# Fitting an antibody to a helix of alanines and charges

A helix rich in alanines and charged residues poses an awkward chemical problem. Alanine offers a binder only a methyl group to cover, while aspartate, glutamate and arginine are costly to pull out of water unless they find a suitable partner. The target here, a helix-turn-helix transcriptional regulator from Hyphomicrobiales, presented such a helix beside a short loop.

Target sequence, possibly one domain of the full protein: MPANDNRARLMSVNDVVREIGLSRAELFKRRAAGTFPAAVPLGDRRIAFIRTEVDAWIDARIAARDLRSAA

Starting antibody Fv: VH: EVQLVQSGAEVKKPGSSVKVSCKASGGTSSNYDVSWVRQAPGQGLEWMGVISTSKTYINYAQKFQGRVTITADESTSTAYMELSSLRSEDTAVYYCARVRSSITIIVYWGQGTLVTVSS VL: NFMLTQPHSVSESPGKTVTISCTRSSGSIGVFGVQWYQQRPGSAPTTVIYESDERFSGVPDRFSGSIDSSSNSASLTISGLKTEDEADYYCQSLDLDTRYAVFGGGTKLTVL

A model of the two together, with the target as the first chain:
């Protein structure tokens, strides 16, 4: 369980790939479908994601998995 | 299977407080949070807040911030919701609900507790 | 900060199909999905659909849920309508910023 409160508030695309385990292709697919937290533009066509939103998205995936197992 | 049993109906005067209990029985208590939702007569569902069973996370709806206190006692598998400075508009059925992980997918609902606020 | 908008009421005859809509005012409805709850008169709500299209245990397969990303809406569809389906139905989603649960205003289903 990550308990590091020193992590950056923003996550780059590479941060998401590395920390969450989504491939870049899968991340882009979810963005296009509107099934991943919205990106924050950083200028010069760069984007980032808000860490607390990504964490909430992960929690939702875990909750859904747990419901399928319990049901 | 989990059952949520709430304390009985209460009649309160304006300005007082009410504390509703919600006891869970059966099943396991790991990875559950308790949410509180109320419903005024003839109205819809209104979320009030949530507490994780480990008490590491508590979140209150803005509308109730400062008036609501949600607590839990893991040893008795009981959650509590206390609402202070009651007004007639607080007359409602108050539900406790079990949710998976700090995400609001409600799995089990309590039977509801009617709180009537009248002079 | 967003709202979930549902029709106030819908009605349909037994055996027919009804669809109840739930439109999200901002932010993509597909990020957290939508839960659907049924509340029969005088009773506590019960969970029908979670994750937009997953039926909760014991819910008949005539209940189904879906998402339409183009209209940013979710739908609850009840086929083979029975009189016992007469109830209030609420959609619910998560506010990403606050993690508040947000409920729609509810839809009264009348089975005539």
């Amino acid at each position: 369980m990550p308990a590091n409160d020193n992590r950056a508030r923003l996550m780059s695309v590479n941060d998401v790939v590395r920390e969450i385990g989504l491939s870049r292709a899968e991340l882009f697919k979810r963005r296009a479908a509107g099934t991943f937290p919205a990106a924050v533009p950083l200028g010069d066509r760069r984007i980032a994601f808000i860490r607390t939103e990504v964490d909430a998205w992960i929690d939702a995936r875990i909750a859904a998995r747990d419901l399928r197992s319990a049901a | 299977e989990v059952q949520l049993v709430q304390s009985g109906a209460e009649v309160k005067k304006p300005g007082s407080s009410v504390k509703v209990s919600c006891k869970a029985s059966g099943g396991t208590s790991s990875n559950y949070d308790v949410s509180w939702v109320r419903q005024a007569p003839g109205q819809g569902l209104e979320w009030m807040g949530v507490i994780s069973t480990s008490k590491t996370y508590i979140n209150y709806a803005q509308k109730f911030q400062g008036r609501v206190t949600i607590t839990a006692d893991e040893s008795t598998s009981t959650a509590y919701m206390e609402l202070s400075s009651l007004r007639s508009e607080d007359t409602a059925v108050y539900y406790c609900a079990r949710v998976r992980s700090s995400i609001t997918i409600i799995v089990y609902w309590g039977q509801g507790t009617l709180v009537t606020v009248s002079s | 900060n967003f709202m979930l908008t549902q029709p106030h009421s819908v009605s349909e005859s037994p055996g027919k199909t009804v669809t109840i809509s739930c439109t999200r005012s901002s932010g993509s409805i597909g990020v957290f999905g939508v839960q659907w709850y049924q509340q029969r008169p005088g009773s506590a709500p019960t969970t029908v659909i979670y994750e937009s299209d997953e039926r909760f245990s014991g819910v008949p397969d005539r209940f189904s849920g879906s998402i339409d990303s183009s209209s940013n809406s979710a739908s609850l569809t009840i086929s083979g309508l029975k009189t016992e389906d007469e109830a209030d139905y609420y959609c619910q989603s998560l506010d990403l910023d606050t993690r508040y649960a947000v409920f729609g205003g509810g839809t009264k289903l009348t089975v005539l």

The prefixes H: and L: mark the antibody's heavy and light chains, and target residues carry no prefix. Numbering runs sequentially along each chain, without an antibody numbering scheme. All structures and outcomes here were computed rather than measured. Each trial made one substitution in the best design so far.

## The helix around Leu67 and the interface margins

The first trial changed L:tyrosine 50 to serine, and predicted affinity fell sharply as a result. This framework tyrosine had rested against Leu67 on the target helix, and the serine variant could not be placed on the target with confidence. Serine keeps a hydroxyl but lacks the ring, so it probably could not cover the leucine. The starting design stayed in place.

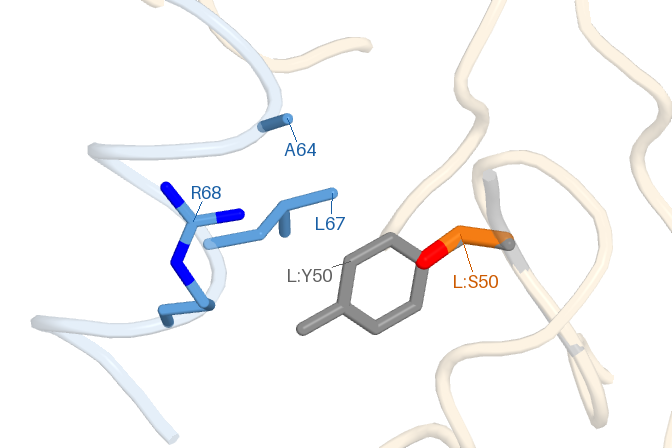
L:tyrosine 50 to serine, overlaid on the earlier pose, with the old side chain in gray, the new one in orange, and target Ala64, Leu67 and Arg68 in blue. Dashes in these pictures mark polar contacts in a single prediction; the text goes by what most predictions agree on, which may be fewer bonds.

Changing H:tyrosine 32 to leucine left the antibody's modelled hold tighter than that of the starting design. Neither residue, in the first heavy-chain binding loop (CDR-H1), made steady contact with the target. Elsewhere, L:Tyr50 gained contact with Arg68, and L:Leu96 with Pro37. The substitution may have shifted how the antibody sat, but no direct contact explained the gain. H:Leu32 was carried forward.

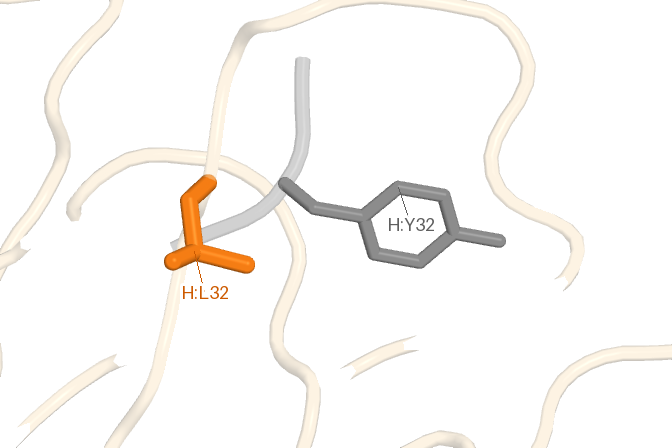
H:tyrosine 32 to leucine, with the old binder overlaid on the new pose and no target residue close enough to draw.

The variant taking L:phenylalanine 56 to methionine was predicted to bind neither better nor worse than the best design so far. In CDR-L2, the phenylalanine had only grazed Leu67, whereas methionine settled against it. A salt bridge also appeared between H:Lys55 and Asp59. The added contacts brought no clear benefit, and L:Phe56 stayed.

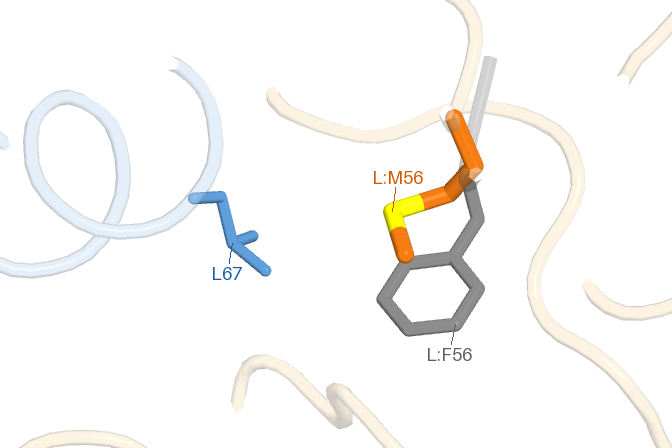
L:phenylalanine 56 to methionine, beside target Leu67.

In the next trial, changing L:tyrosine 50 to glutamine greatly lowered predicted binding. The tyrosine had by now been lying against both Leu67 and Arg68, and no reliable binding arrangement emerged without it. Glutamine reaches farther than serine, yet both fared badly, suggesting that this spot needed the broad, largely nonpolar face of the ring. L:Tyr50 was kept.

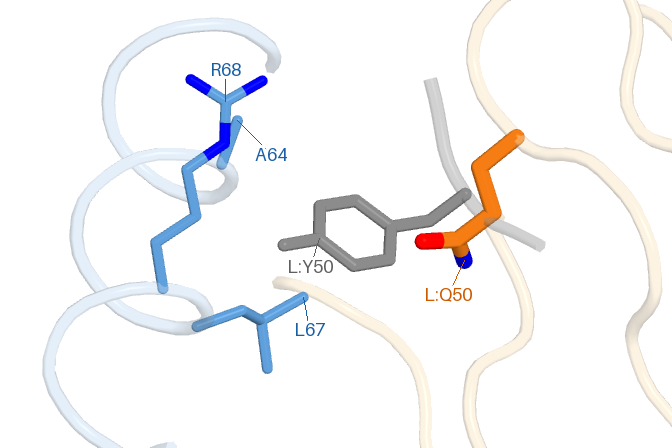
L:tyrosine 50 to glutamine, with target Ala64, Leu67 and Arg68.

After a change of H:tyrosine 57 to valine, computed affinity held about level. This CDR-H2 position had no consistent contact with the target before or after, which may be why it tolerated a much smaller side chain. The substitution was not adopted.

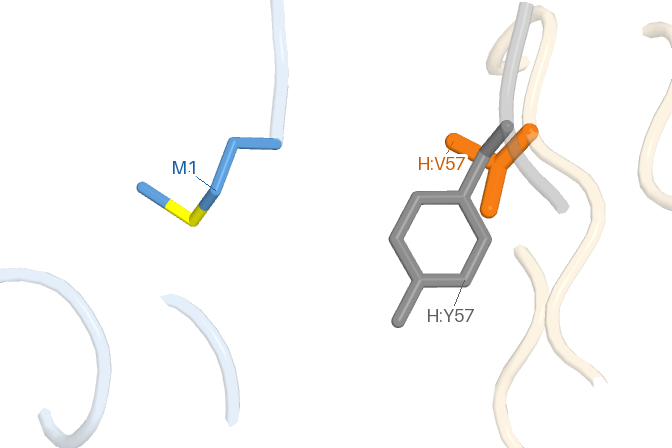
H:tyrosine 57 to valine, with target Met1.

## The helix face and the neighbouring loop

Changing H:isoleucine 105 to arginine left the predicted grip far looser than that of the best design so far. From CDR-H3, isoleucine had only brushed Ala60, Ala63 and Leu67, yet the arginine variant had no dependable placement. Those neighbours are all nonpolar, so a long, charged side chain probably found neither room nor compensation for leaving water. H:Ile105 remained.

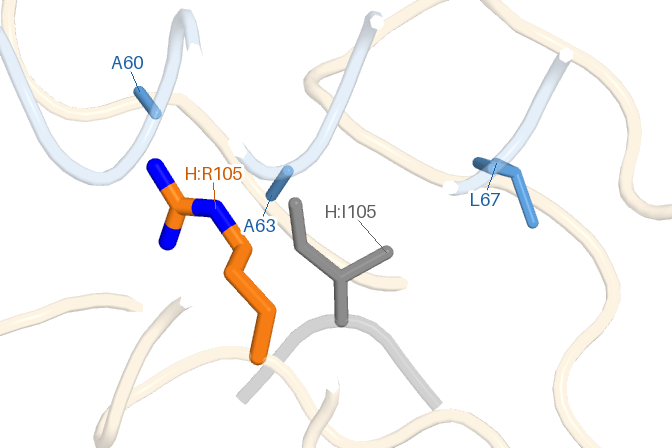
H:isoleucine 105 to arginine, with target Ala60, Ala63 and Leu67.

The L:arginine 99 to lysine variant looked, in the model, like a worse binder than the best design so far. Arginine, in CDR-L3, had lain against Ala56 and formed a salt bridge with Asp59. Lysine lost the bridge and scarcely reached Ala56. Elsewhere, L:Tyr50 lost Arg68, L:Leu96 lost Pro37, and H:Arg100 shifted its packing from Asp66 to Leu67. Positive charge alone seemed insufficient, perhaps because the bridge needed arginine's longer reach and forked tip. Arginine was retained.

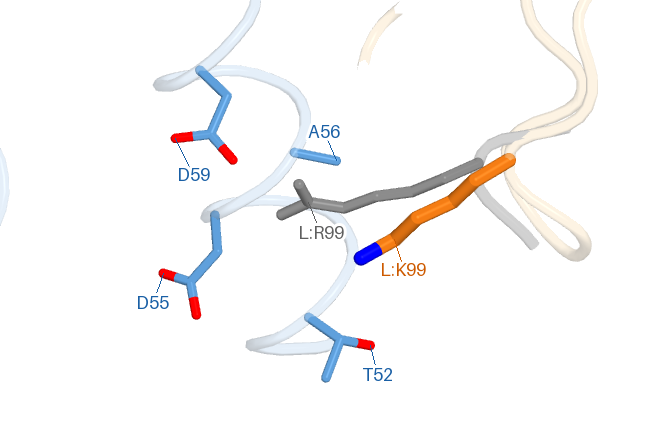
L:arginine 99 to lysine, with target Thr52, Asp55, Ala56 and Asp59.

In CDR-L2, changing L:glutamate 51 to lysine lowered expected binding steeply. Glutamate had formed a salt bridge with Arg61 and leaned on Ala64, while the lysine variant yielded no trustworthy complex. Reversing the charge most likely turned attraction to Arg61 into repulsion, and the substitution was dropped.

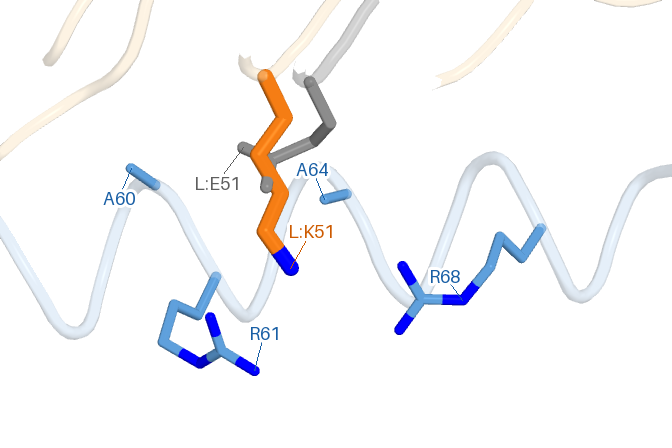
L:glutamate 51 to lysine, with target Ala60, Arg61, Ala64 and Arg68.

As a result of changing L:valine 31 to tyrosine, predicted affinity dropped a long way. This CDR-L1 valine had nestled against Phe36 and Pro37 in the target loop, with a hydrogen bond joining its backbone to that of Gly34. With tyrosine, the antibody's position became uncertain. A backbone hydrogen bond requires close approach, which the larger ring may have prevented. L:Val31 stayed.

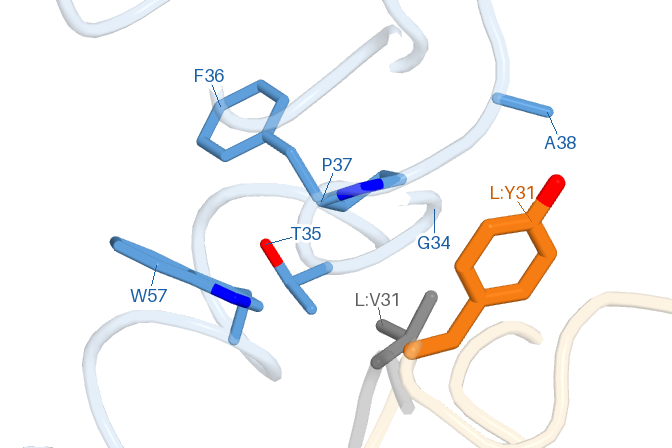
L:valine 31 to tyrosine, with target Gly34, Thr35, Phe36, Pro37, Ala38 and Trp57.

Changing H:arginine 100 to tyrosine tightened the computed hold relative to the best design so far. In CDR-H3, arginine had contacted Ala63 and Asp66, making a salt bridge with the latter. Tyrosine gave up the bridge but touched both residues and Leu67 as well, while L:Ser57 gained contact with Ala71. An exposed salt bridge competes with water, so covering more nonpolar helix surface was plausibly the better trade. H:Tyr100 was carried forward alongside H:Leu32.

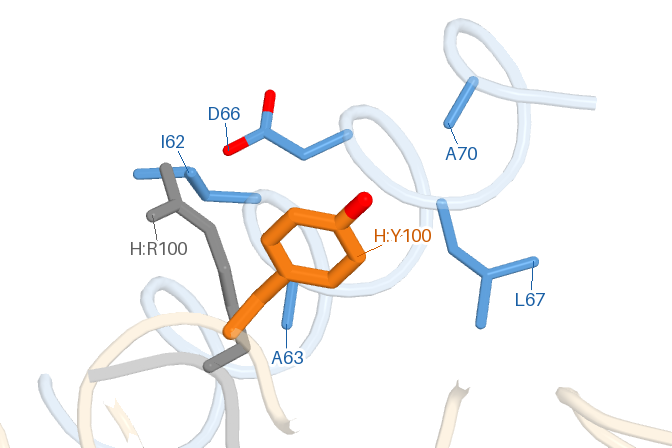
H:arginine 100 to tyrosine, with target Ile62, Ala63, Asp66, Leu67 and Ala70.

## Light-chain loops around Gly34, Glu53 and Ala56

The L:leucine 96 to aspartate variant was predicted to be a far worse binder than the best design so far. Leucine, in CDR-L3, had spanned Pro37 in the loop and Glu53 in the helix. Aspartate lost the proline and put a negative charge beside Glu53, which already had L:Asp97 nearby in the starting design. Elsewhere, L:Phe32 gained Trp57 and H:Ile103 lost Ala63. Repulsion and lost nonpolar contact were the likely costs, and leucine was kept.

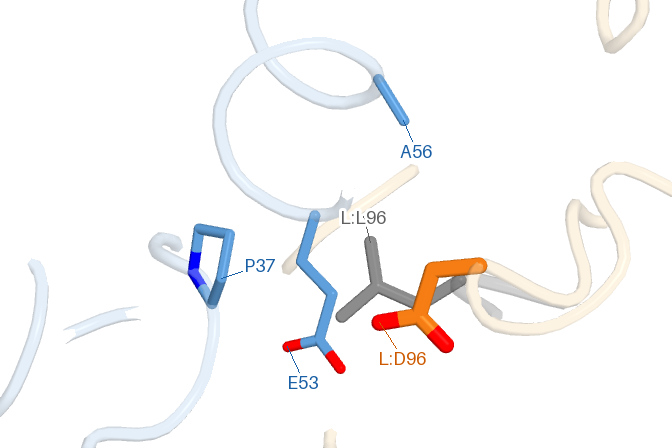
L:leucine 96 to aspartate, with target Pro37, Glu53 and Ala56.

In CDR-L1, changing L:serine 28 to aspartate kept modelled binding about steady. Serine had touched Gly34 and made a hydrogen bond to its backbone. Aspartate preserved the touch without the bond, suggesting that this bond was worth little, perhaps because water could replace it. The design retained L:Ser28.

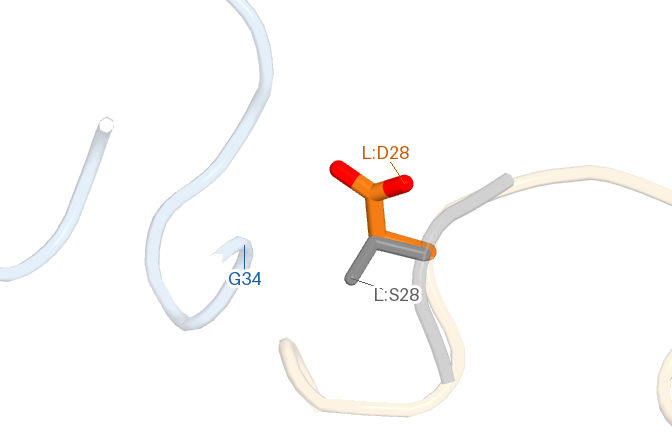
L:serine 28 to aspartate, beside target Gly34.

When a trial changed L:arginine 99 to methionine, computed affinity decreased greatly. Methionine maintained the contact with Ala56 but could not form the salt bridge to Asp59. Although L:Phe32 gained Trp57, H:Ile103 lost Ala63, L:Phe56 lost Leu67, and L:Ser57 lost Ala71. Together with the lysine trial, this pointed to the bridge as an important part of arginine's contribution. L:Arg99 stayed.

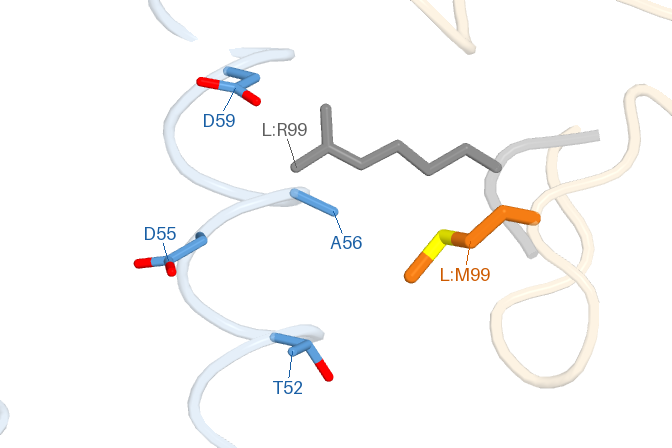
L:arginine 99 to methionine, with target Thr52, Asp55, Ala56 and Asp59.

Changing L:leucine 96 to phenylalanine left the predicted hold looser than that of the best design so far. The ring kept Glu53 and reached Thr52 and Ala56, but gave up Pro37. L:Phe32 gained Trp57 while losing Ala60, and H:Ile103 lost both Ala60 and Ala63. The extra bulk may have eased the antibody away from the helix's alanines. The substitution was set aside.

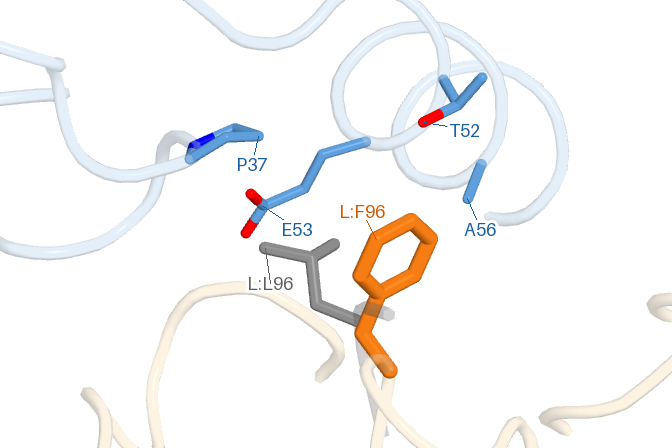
L:leucine 96 to phenylalanine, with target Pro37, Thr52, Glu53 and Ala56.

The L:phenylalanine 32 to methionine variant looked like a better binder in the predictions than the best design so far. This CDR-L1 phenylalanine had covered Ala56 and Ala60. Methionine kept Ala60 and exchanged Ala56 for Trp57, while neighbouring L:Val31 gained Thr35. Phenylalanine had also reached Trp57 in several poorer variants, so that contact was no guarantee of improvement. A flexible, unbranched side chain may simply have fitted this surface more comfortably. L:Met32 was carried forward.

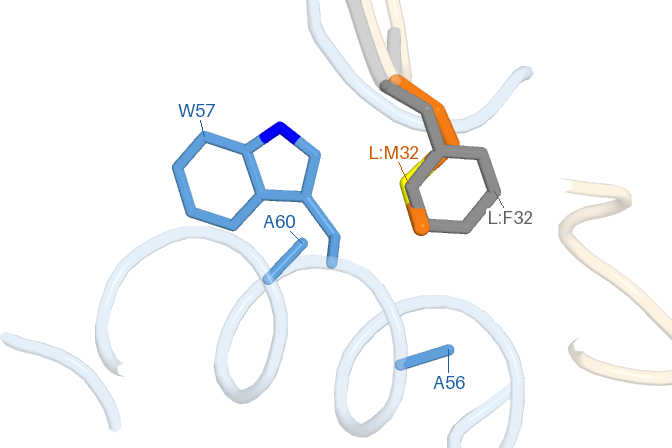
L:phenylalanine 32 to methionine, with target Ala56, Trp57 and Ala60.

With L:Met32 now in place, changing L:leucine 96 to phenylalanine lowered predicted binding by a wide margin. Leucine had contacted Pro37 and Glu53, but the ring retained only Glu53, while L:Arg99 added packing against Asp59. This time phenylalanine did not pick up Thr52 or Ala56, which may explain the heavier penalty. Every replacement tried here had lost Pro37, and L:Leu96 remained.

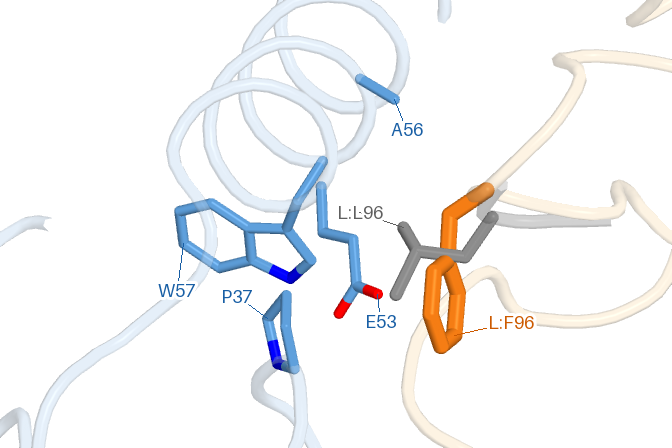
L:leucine 96 to phenylalanine, with target Pro37, Glu53, Ala56 and Trp57.

## The whole interface

The best design overall combined H:tyrosine 32 to leucine, H:arginine 100 to tyrosine and L:phenylalanine 32 to methionine. It was predicted to bind far better than the start, and its interface was modelled with confidence.

Final sequence: VH: EVQLVQSGAEVKKPGSSVKVSCKASGGTSSNLDVSWVRQAPGQGLEWMGVISTSKTYINYAQKFQGRVTITADESTSTAYMELSSLRSEDTAVYYCARVYSSITIIVYWGQGTLVTVSS VL: NFMLTQPHSVSESPGKTVTISCTRSSGSIGVMGVQWYQQRPGSAPTTVIYESDERFSGVPDRFSGSIDSSSNSASLTISGLKTEDEADYYCQSLDLDTRYAVFGGGTKLTVL

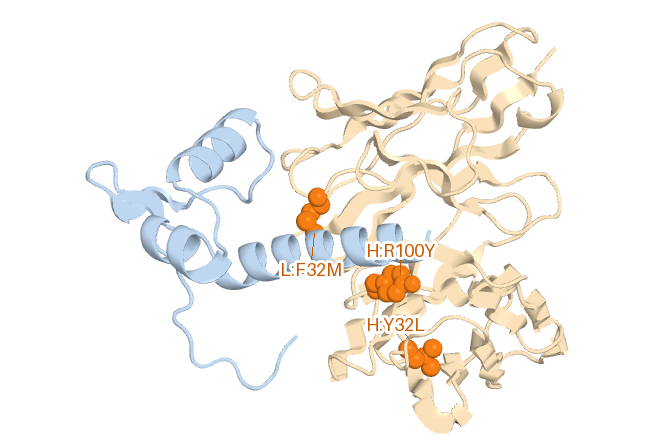
The whole final complex, with the target in pale blue, the binder in pale orange and the side chains that differ from the start as orange spheres.

Along the helix, the predictions favored broad or nonpolar side chains: an aromatic ring at L:50 against Leu67 and Arg68, tyrosine at H:100 across Ala63, Asp66 and Leu67, and flexible methionine at L:32 against Trp57 and Ala60. H:Ile103 and H:Val107 also lined this face, though neither was varied. By the loop, they favored modest aliphatic residues, with L:Val31 close to the target backbone and L:Leu96 touching Pro37. Leucine at H:32 helped for reasons the contacts left unclear.

They also favored glutamate at L:51 opposite Arg61, and arginine rather than lysine or methionine at L:99 opposite Asp59. The final model's other salt bridges, H:Lys55 to Asp59 and L:Glu54 to Arg68, went untested, while L:28, L:56 and H:57 each tolerated the one substitution tried. On these predictions, a binder for this site should avoid smaller polar residues at L:50, bulky rings at L:31 and L:96, arginine at H:105, and new charges that face their own kind at Arg61 or Glu53.